Interviewer: An isoleucine on a target loop meets both helices of our 68-residue minibinder. The target is a phage-like protein from Gammaproteobacteria: MQITISKNPLIAEKHPSEWVPHPDGGEYLIAGIDRPSFQYMQSDYQQKEQMIRSSGIPITDDFVHQSNIEYSSLIGKYLVLGWRDVPFTLEYSEKNAADLMAYGKTADDESYGMKLALWVTNQASIIQVRASQKKDAVLGKLSSSTTTQSDTQDSQSTKKSKGKRSA

The binder starts as: SRYLLYAVMQLWRDVVYGYQRVRNRGDEEATKIYETLLLIVVEFSKPAYVVIEELEEEEEEEERERRR

This is the structural model for those sequences.
């Protein structure tokens, strides 16, 4: 029996990303929510939270606050891919993006980092939905023809998945 | 005021989790529903920013009045 290992699965698709100007100045490079690393970390975070909530441990204000700090950190680390022309001197890194979202504040706003994280989530959602809709519009009717040889290949209309160009 | 921010973040987090589950199982109809829900949460969060700012201004005014 010969066994073959392939590192290139049937389809390799890029996640969408866009440079988005922020009202306070500068631009942030933001990924869509289907970015694989964000998807994995979001799922892991949510399962951990559900285990805690089902454990019977009381939910305190400190727990809620720390939970939002941690989640804002994930947004910064996994959805912010870069920044430029920003009104601060901190250079971009995944760690600095996480820390900015979790702990960033200004003289006027102690919640600035978390508000920035919410803004990032809004942009990431828009970017993802726009990319998904554009892909559907460009390739929308081609998958109606079925080419199945066995009962398991019907799991997807695979011809649309070559939509790398539709990103 | 910051609790409204937390509530909106929690809502987004829950919608994203649902989206990921239905997308990963290949449920295209549910995926479209969750894409719509994501956009609704985006539109909902815009008024939340305004309300947060208004509550902070009211707290500052009440604090000033208590001093004089």
């Amino acid at each position: 029996m010969q066994i073959t290992i392939s590192k290139n699965p049937l389809i390799a698709e890029k996640h969408p990303s866009e440079w988005v100007p922020h009202p306070d100045g500068g631009e942030y490079l933001i990924a869509g929510i289907d970015r694989p690393s964000f998807q994995y970390m979001q799922s892991d975070y949510q399962q951990k939270e559900q285990m805690i909530r089902s454990s019977g441990i009381p939910i305190t204000d400190d727990f809620v606050h720390q939970s939002n700090i941690e989640y804002s950190s994930l947004i910064g680390k996994y959805l912010v891919l870069g920044w430029r022309d920003v009104p601060f001197t901190l250079e971009y890194s995944e760690k600095n993006a996480a820390d900015l979202m979790a702990y960033g504040k200004t003289a006027d706003d102690e919640s600035y980092g978390m508000k920035l994280a919410l803004w990032v989530t809004n942009q990431a959602s828009i970017i993802q939905v726009r990319a998904s809709q554009k892909k559907d519009a460009v390739l929308g009717k081609l998958s109606s023809s079925t080419t199945t040889q066995s009962d398991t290949q019907d799991s997807q209309s695979t011809k649309k998945s070559k939509g790398k160009r539709s990103a | 005021s910051r609790y409204l921010l937390y509530a909106v973040m929690q809502l987004w987090r829950d919608v994203v989790y649902g989206y990921q589950r239905v997308r990963n199982r290949g449920d295209e109809e549910a995926t479209k529903i969750y894409e719509t829900l994501l956009l609704i949460v985006v539109e909902f969060s815009k008024p939340a920013y305004v309300v947060i700012e208004e509550l902070e201004e009211e707290e500052e005014e009440e604090e000033r009045e208590r001093r004089r």

What kind of evidence do we have?

Designer: Every structure and outcome here is computed, and none is measured in an experiment.

Interviewer: Does p.Leu39Lys give the target a stronger partner than the parent sequence, our best binder so far?

Designer: No, an equivalent one is predicted, so the parent stays. Leucine packs against target Ile126 and Val129, while lysine only grazes Val129 and Gln133. That packing seems dispensable.

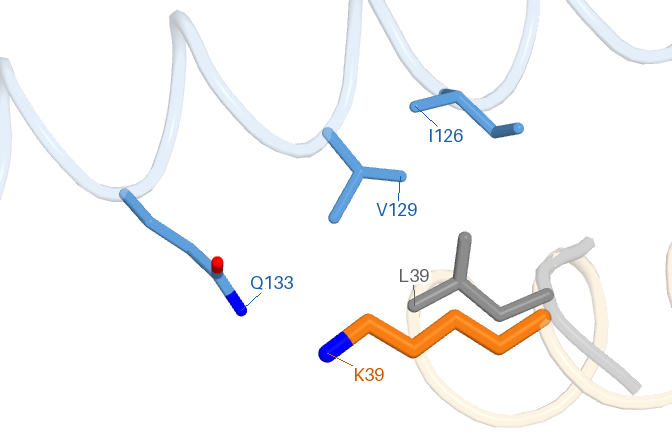
The p.Leu39Lys site, with the old side chain gray, the new one orange, and target Ile126, Val129 and Gln133 blue. Each close-up shows one of several predicted models, with close polar atoms joined by dashes; the description keeps to bonds found in a majority of the models.

Interviewer: How does p.Arg23Ser alter the interaction?

Designer: It enhances the predicted interaction and is carried forward. Arginine's salt bridge to target Asp34 goes, and serine finds no steady partner in this model, so the contacts leave the gain unexplained.

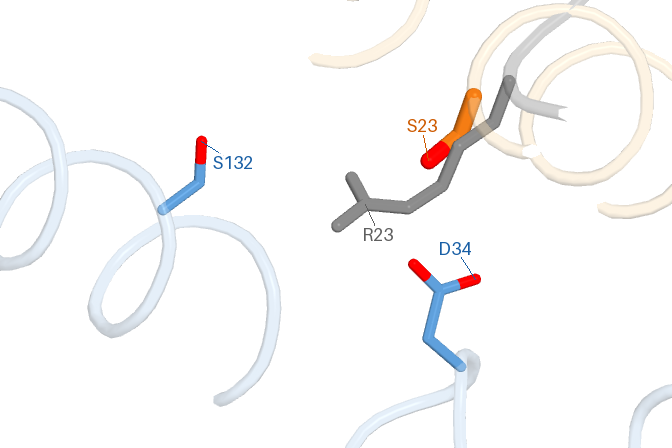
The p.Arg23Ser site with target Asp34 and Ser132.

Interviewer: True or false: the p.Tyr19Arg variant binds less tightly than the parent sequence.

Designer: False; predicted binding is roughly equal, and tyrosine stays. Both residues touch target Ile33. Arginine loses target Gln128 but forms a salt bridge with Asp34, perhaps an even trade.

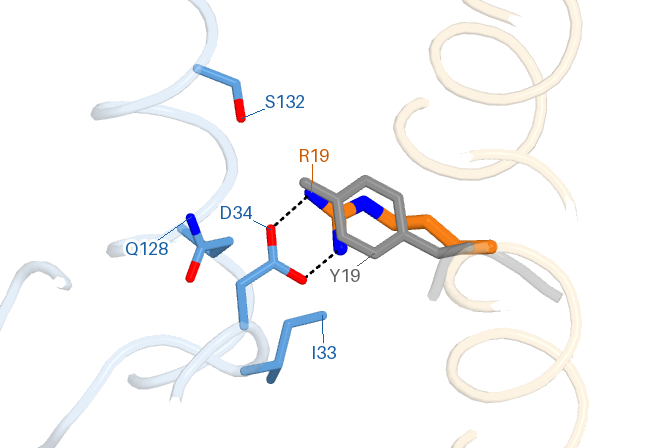
The p.Tyr19Arg site with target Ile33, Asp34 and Gln128.

Interviewer: Could you check whether p.Trp12Gln makes a stronger partner?

Designer: Yes, a stronger one is predicted, and it becomes the parent. Tryptophan lies against target Ile33, Phe38, Tyr71 and Thr121 and hydrogen-bonds to Ser125. Glutamine rests on target Leu118 and Thr121, bonding to Asn122 and the Leu118 backbone. Its amide may suit those polar groups better than a bulky ring does.

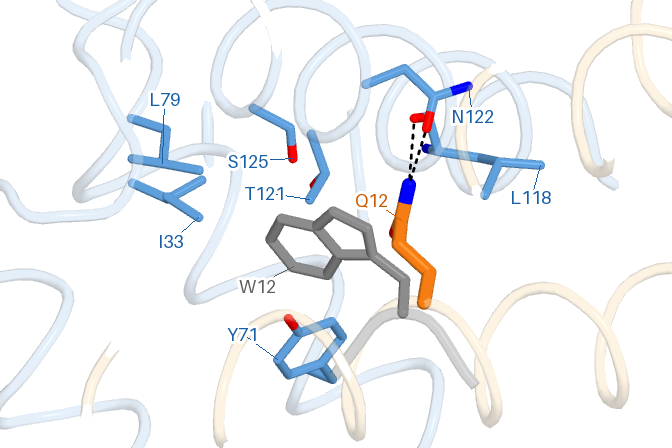
The p.Trp12Gln site with target Ile33, Tyr71, Leu118, Thr121, Asn122 and Ser125.

Interviewer: State how p.Arg2Thr with p.Gln20Ile alters the interaction.

Designer: The predicted interaction is greatly diminished, so neither is kept. Binder Arg2 only brushes the target, whereas Gln20 touches target Gln39 and Gln42 and hydrogen-bonds to the Ile33 backbone. An isoleucine side chain cannot make that bond, but the variant has no reliable modelled placement, and neither substitution is isolated.

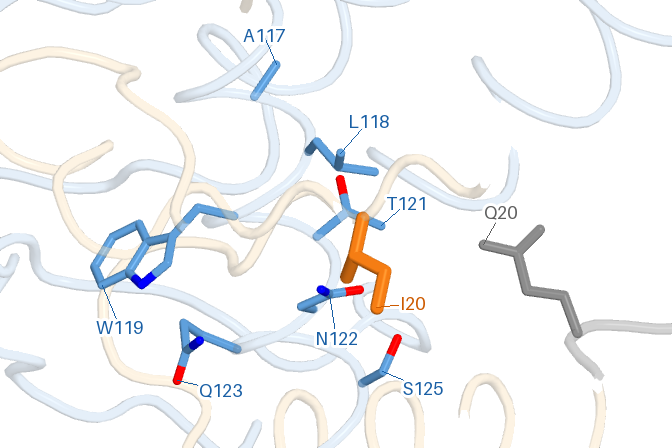
The p.Gln20Ile substitution, with the variant laid onto the earlier design's pose, and target Leu118, Thr121, Asn122 and Ser125.

Interviewer: True or false: p.Leu5Trp with p.Tyr49Leu loosens binding.

Designer: True, predicted binding is looser, and the parent stays. Tryptophan keeps target Lys115 and adds Leu118. Binder Leu49, however, only skims Lys115, giving up tyrosine's packing on target Leu118 and Trp119 and its hydrogen bond to Asn122. Either substitution could be responsible.

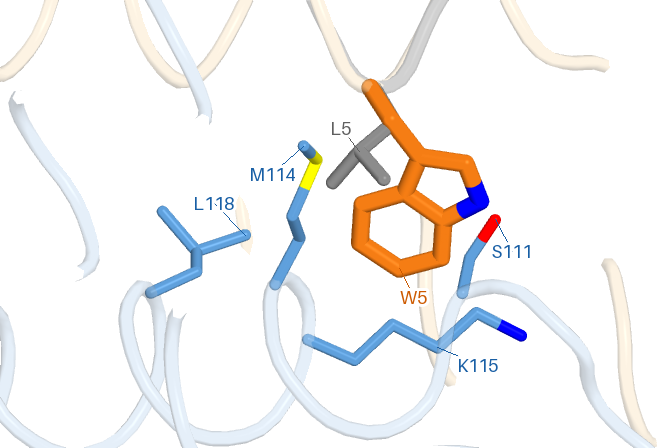
The p.Leu5Trp site with target Met114, Lys115 and Leu118.

Interviewer: Does p.Gln12Tyr with p.Glu35Leu give the target a stronger partner?

Designer: No, a far weaker one is predicted, so both are dropped. Tyrosine loses glutamine's hydrogen bonds to target Leu118 and Asn122, and leucine loses glutamate's to target Ser132. Packing persists at both positions, suggesting that the polar links matter.

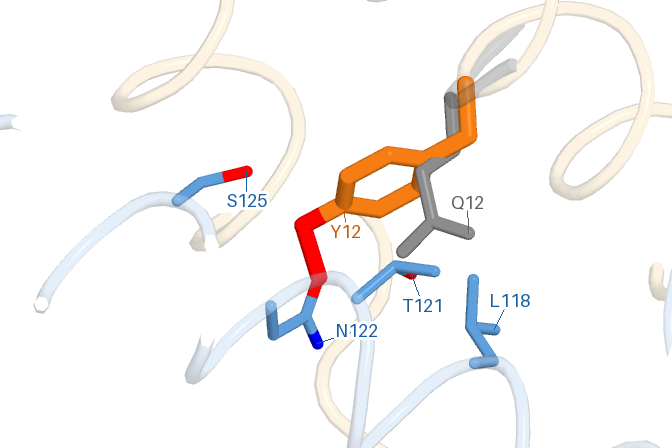
The p.Gln12Tyr site with target Leu118, Thr121 and Asn122.

Interviewer: What does p.Arg13Leu with p.Tyr17Thr do to the interaction?

Designer: It diminishes the modelled interaction, and the parent stands. Leucine retains target Tyr71 but loses Tyr45 and the hydrogen bond to Asn68. Threonine bonds to target Gln42 but no longer reaches Ser43. The shorter pair may cover this surface less well.

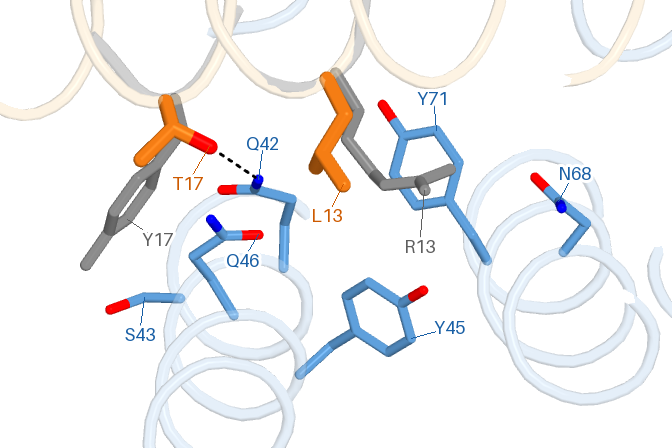
The p.Arg13Leu and p.Tyr17Thr sites with target Gln42, Ser43, Tyr45, Gln46, Asn68 and Tyr71.

Interviewer: True or false: the p.Glu56His variant binds less tightly.

Designer: False; computed binding is about equal, so glutamate stays. Histidine removes a negative charge near target Asp109 but makes no lasting contact.

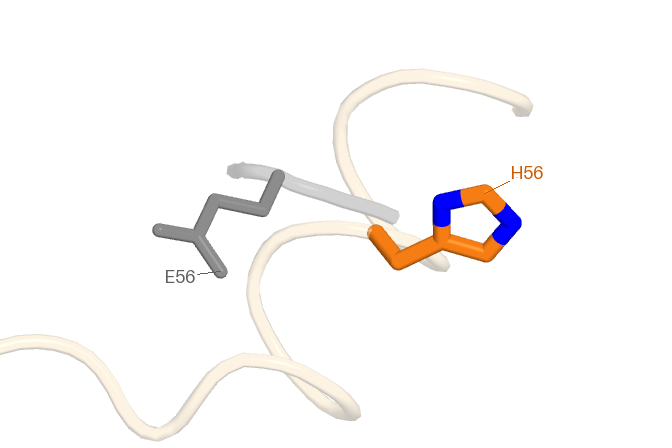
The p.Glu56His site, with the old binder laid onto the new pose and no target residue close enough to draw.

Interviewer: Does p.Glu59His make a stronger partner?

Designer: No, an equivalent one is expected, and the parent is unchanged. Neither side chain steadily engages the target.

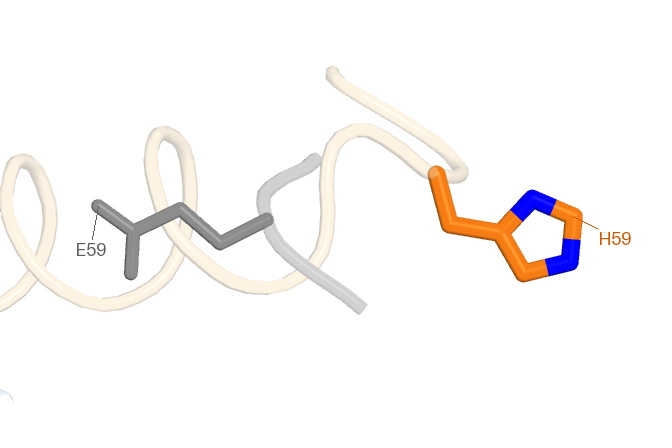
The p.Glu59His site, with the old binder laid onto the new pose and no target residue within drawing range.

Interviewer: How does p.Lys32Glu alter the interaction?

Designer: It leaves the predicted interaction essentially unaltered, and lysine stays. A salt bridge with target Asp136 becomes a meeting of like charges, so that bridge apparently contributes little.

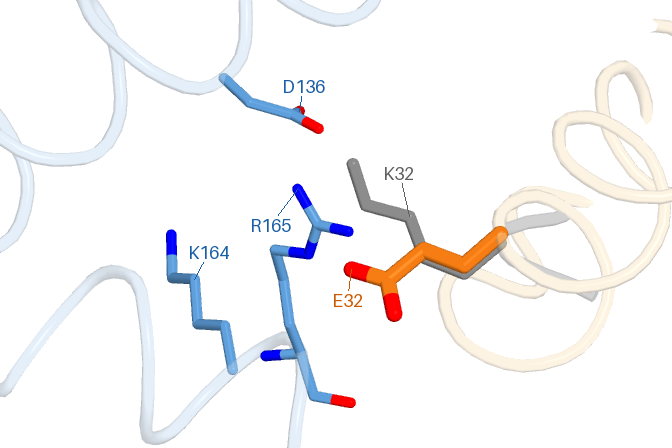
The p.Lys32Glu site with target Asp136, Lys164 and Arg165.

Interviewer: True or false: p.Tyr49Met with p.Glu60Lys weakens binding.

Designer: False; predicted binding is tighter, and both join the parent sequence. Methionine trades tyrosine's contacts with target Leu118, Trp119 and Asn122 for packing against Lys115. Binder Lys60 hydrogen-bonds to the backbone of target Asp108, where glutamate has no steady contact. A positive charge may suit that acidic loop, though the credit belongs to the pair.

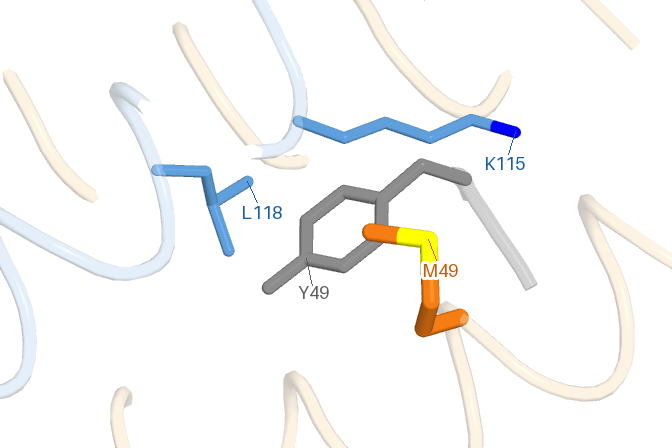
The p.Tyr49Met site with target Lys115 and Leu118, the old binder laid onto the new pose.

Interviewer: Could you check whether p.Gln12Tyr with p.Val16Asn makes a stronger partner?

Designer: No, the prediction is a far weaker one, and neither is retained. Tyrosine bonds to target Asn122 but loses the Leu118 backbone bond. Asparagine keeps valine's contact with target Ile33 and adds hydrogen bonds to Gln39 and Gln42. Both variants with binder Tyr12 fare badly, which casts suspicion on it without isolating it.

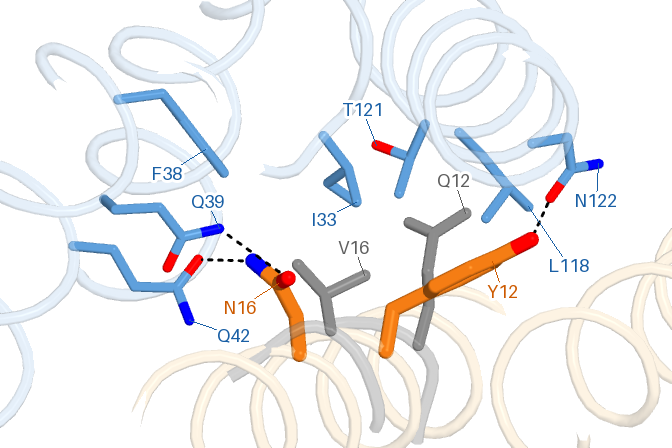
The p.Gln12Tyr and p.Val16Asn sites with target Ile33, Gln39, Gln42, Leu118 and Asn122.

Interviewer: State how p.Gln10Glu alters the interaction.

Designer: The modelled interaction is much the same, so glutamine stays. It only grazes target Arg53, and glutamate forms no stable salt bridge there.

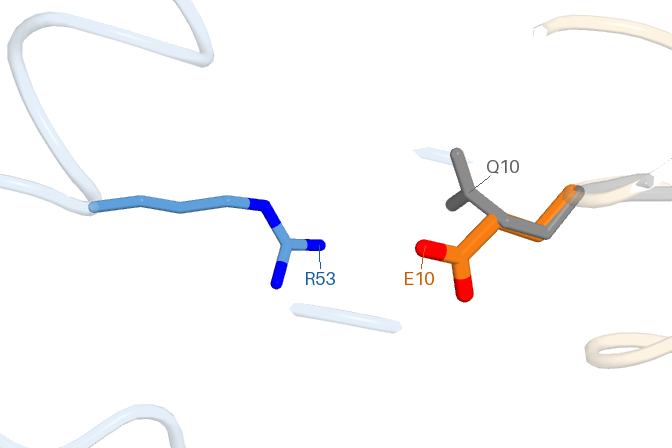
The p.Gln10Glu site with target Arg53.

Interviewer: True or false: p.Tyr17Arg with p.Leu38Val loosens binding.

Designer: False; predicted binding is roughly equal, and the parent stays. Arginine gives up target Gln42 and Ser43 but hydrogen-bonds to Gln46. Valine keeps target Ser125 while losing Ile33 and Val129. New polar contacts, including a salt bridge from binder Arg13 to target Glu49, may compensate.

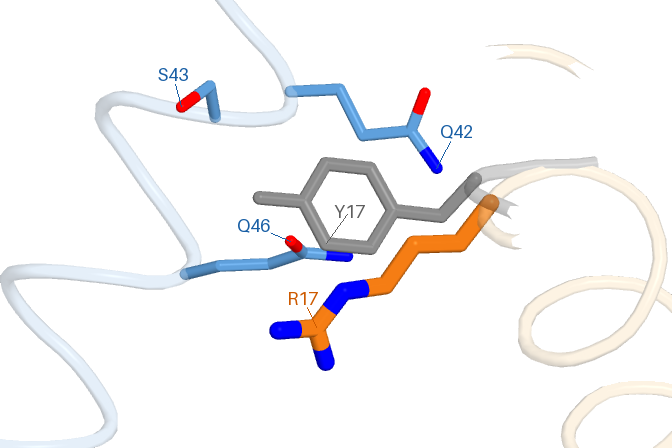
The p.Tyr17Arg site with target Gln42, Ser43 and Gln46.

Interviewer: Does p.Tyr17Gln with p.Tyr19Leu give the target a stronger partner?

Designer: No, a weaker one is predicted, so both are dropped. Glutamine bonds to target Gln46 but loses Ser43. Leucine loses target Gln128 and hardly reaches Ile33 and Asp34, while binder Arg13 and Gln20 shed hydrogen bonds. Thinner contact with the loop may contribute.

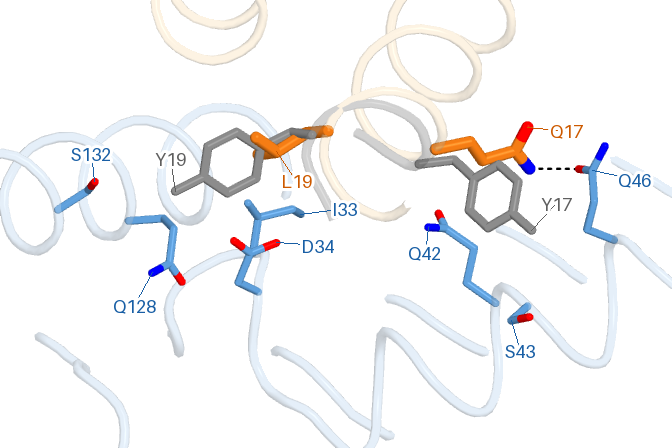
The p.Tyr17Gln and p.Tyr19Leu sites with target Ile33, Asp34, Ser43, Gln46 and Gln128.

Interviewer: Which variant ranks best overall?

Designer: The one carrying p.Trp12Gln, p.Arg23Ser, p.Tyr49Met and p.Glu60Lys. It ranks far above the start, with a confidently predicted interface: SRYLLYAVMQLQRDVVYGYQRVSNRGDEEATKIYETLLLIVVEFSKPAMVVIEELEEEEKEEERERRR

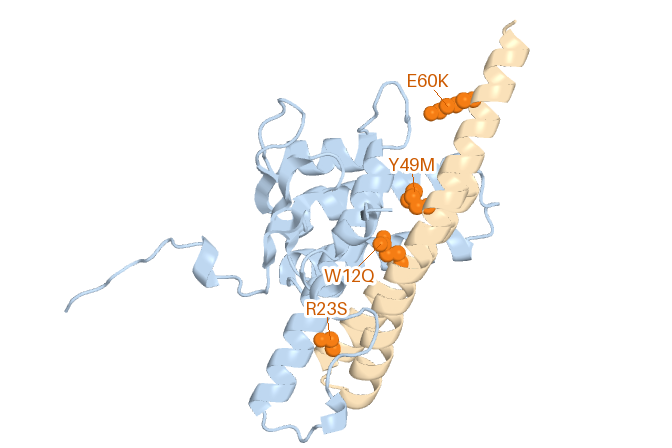
The whole final complex, target pale blue and binder pale orange, with side chains that differ from the start as orange spheres.

Interviewer: What does this target want from a binder?

Designer: The predictions favor glutamine at binder position 12, bonding to target Asn122 and the Leu118 backbone, and serine at 23, which bonds to target Asp34 in the final model. Each helps as a single substitution. They also favor flexible, nonpolar Met49 paired with positive Lys60 on the binder, facing target Lys115 and Asp108.

Less directly, they favor keeping the binder's hydrogen-bonding Arg13, Gln20 and Glu35, and long side chains at 17 and 19, where tyrosine or arginine serves. The charge changes at binder positions 10, 32, 39, 56 and 59 matter little. The predictions argue against the variants with tyrosine at 12, and against combinations that replace hydrogen-bonding side chains with leucine or isoleucine.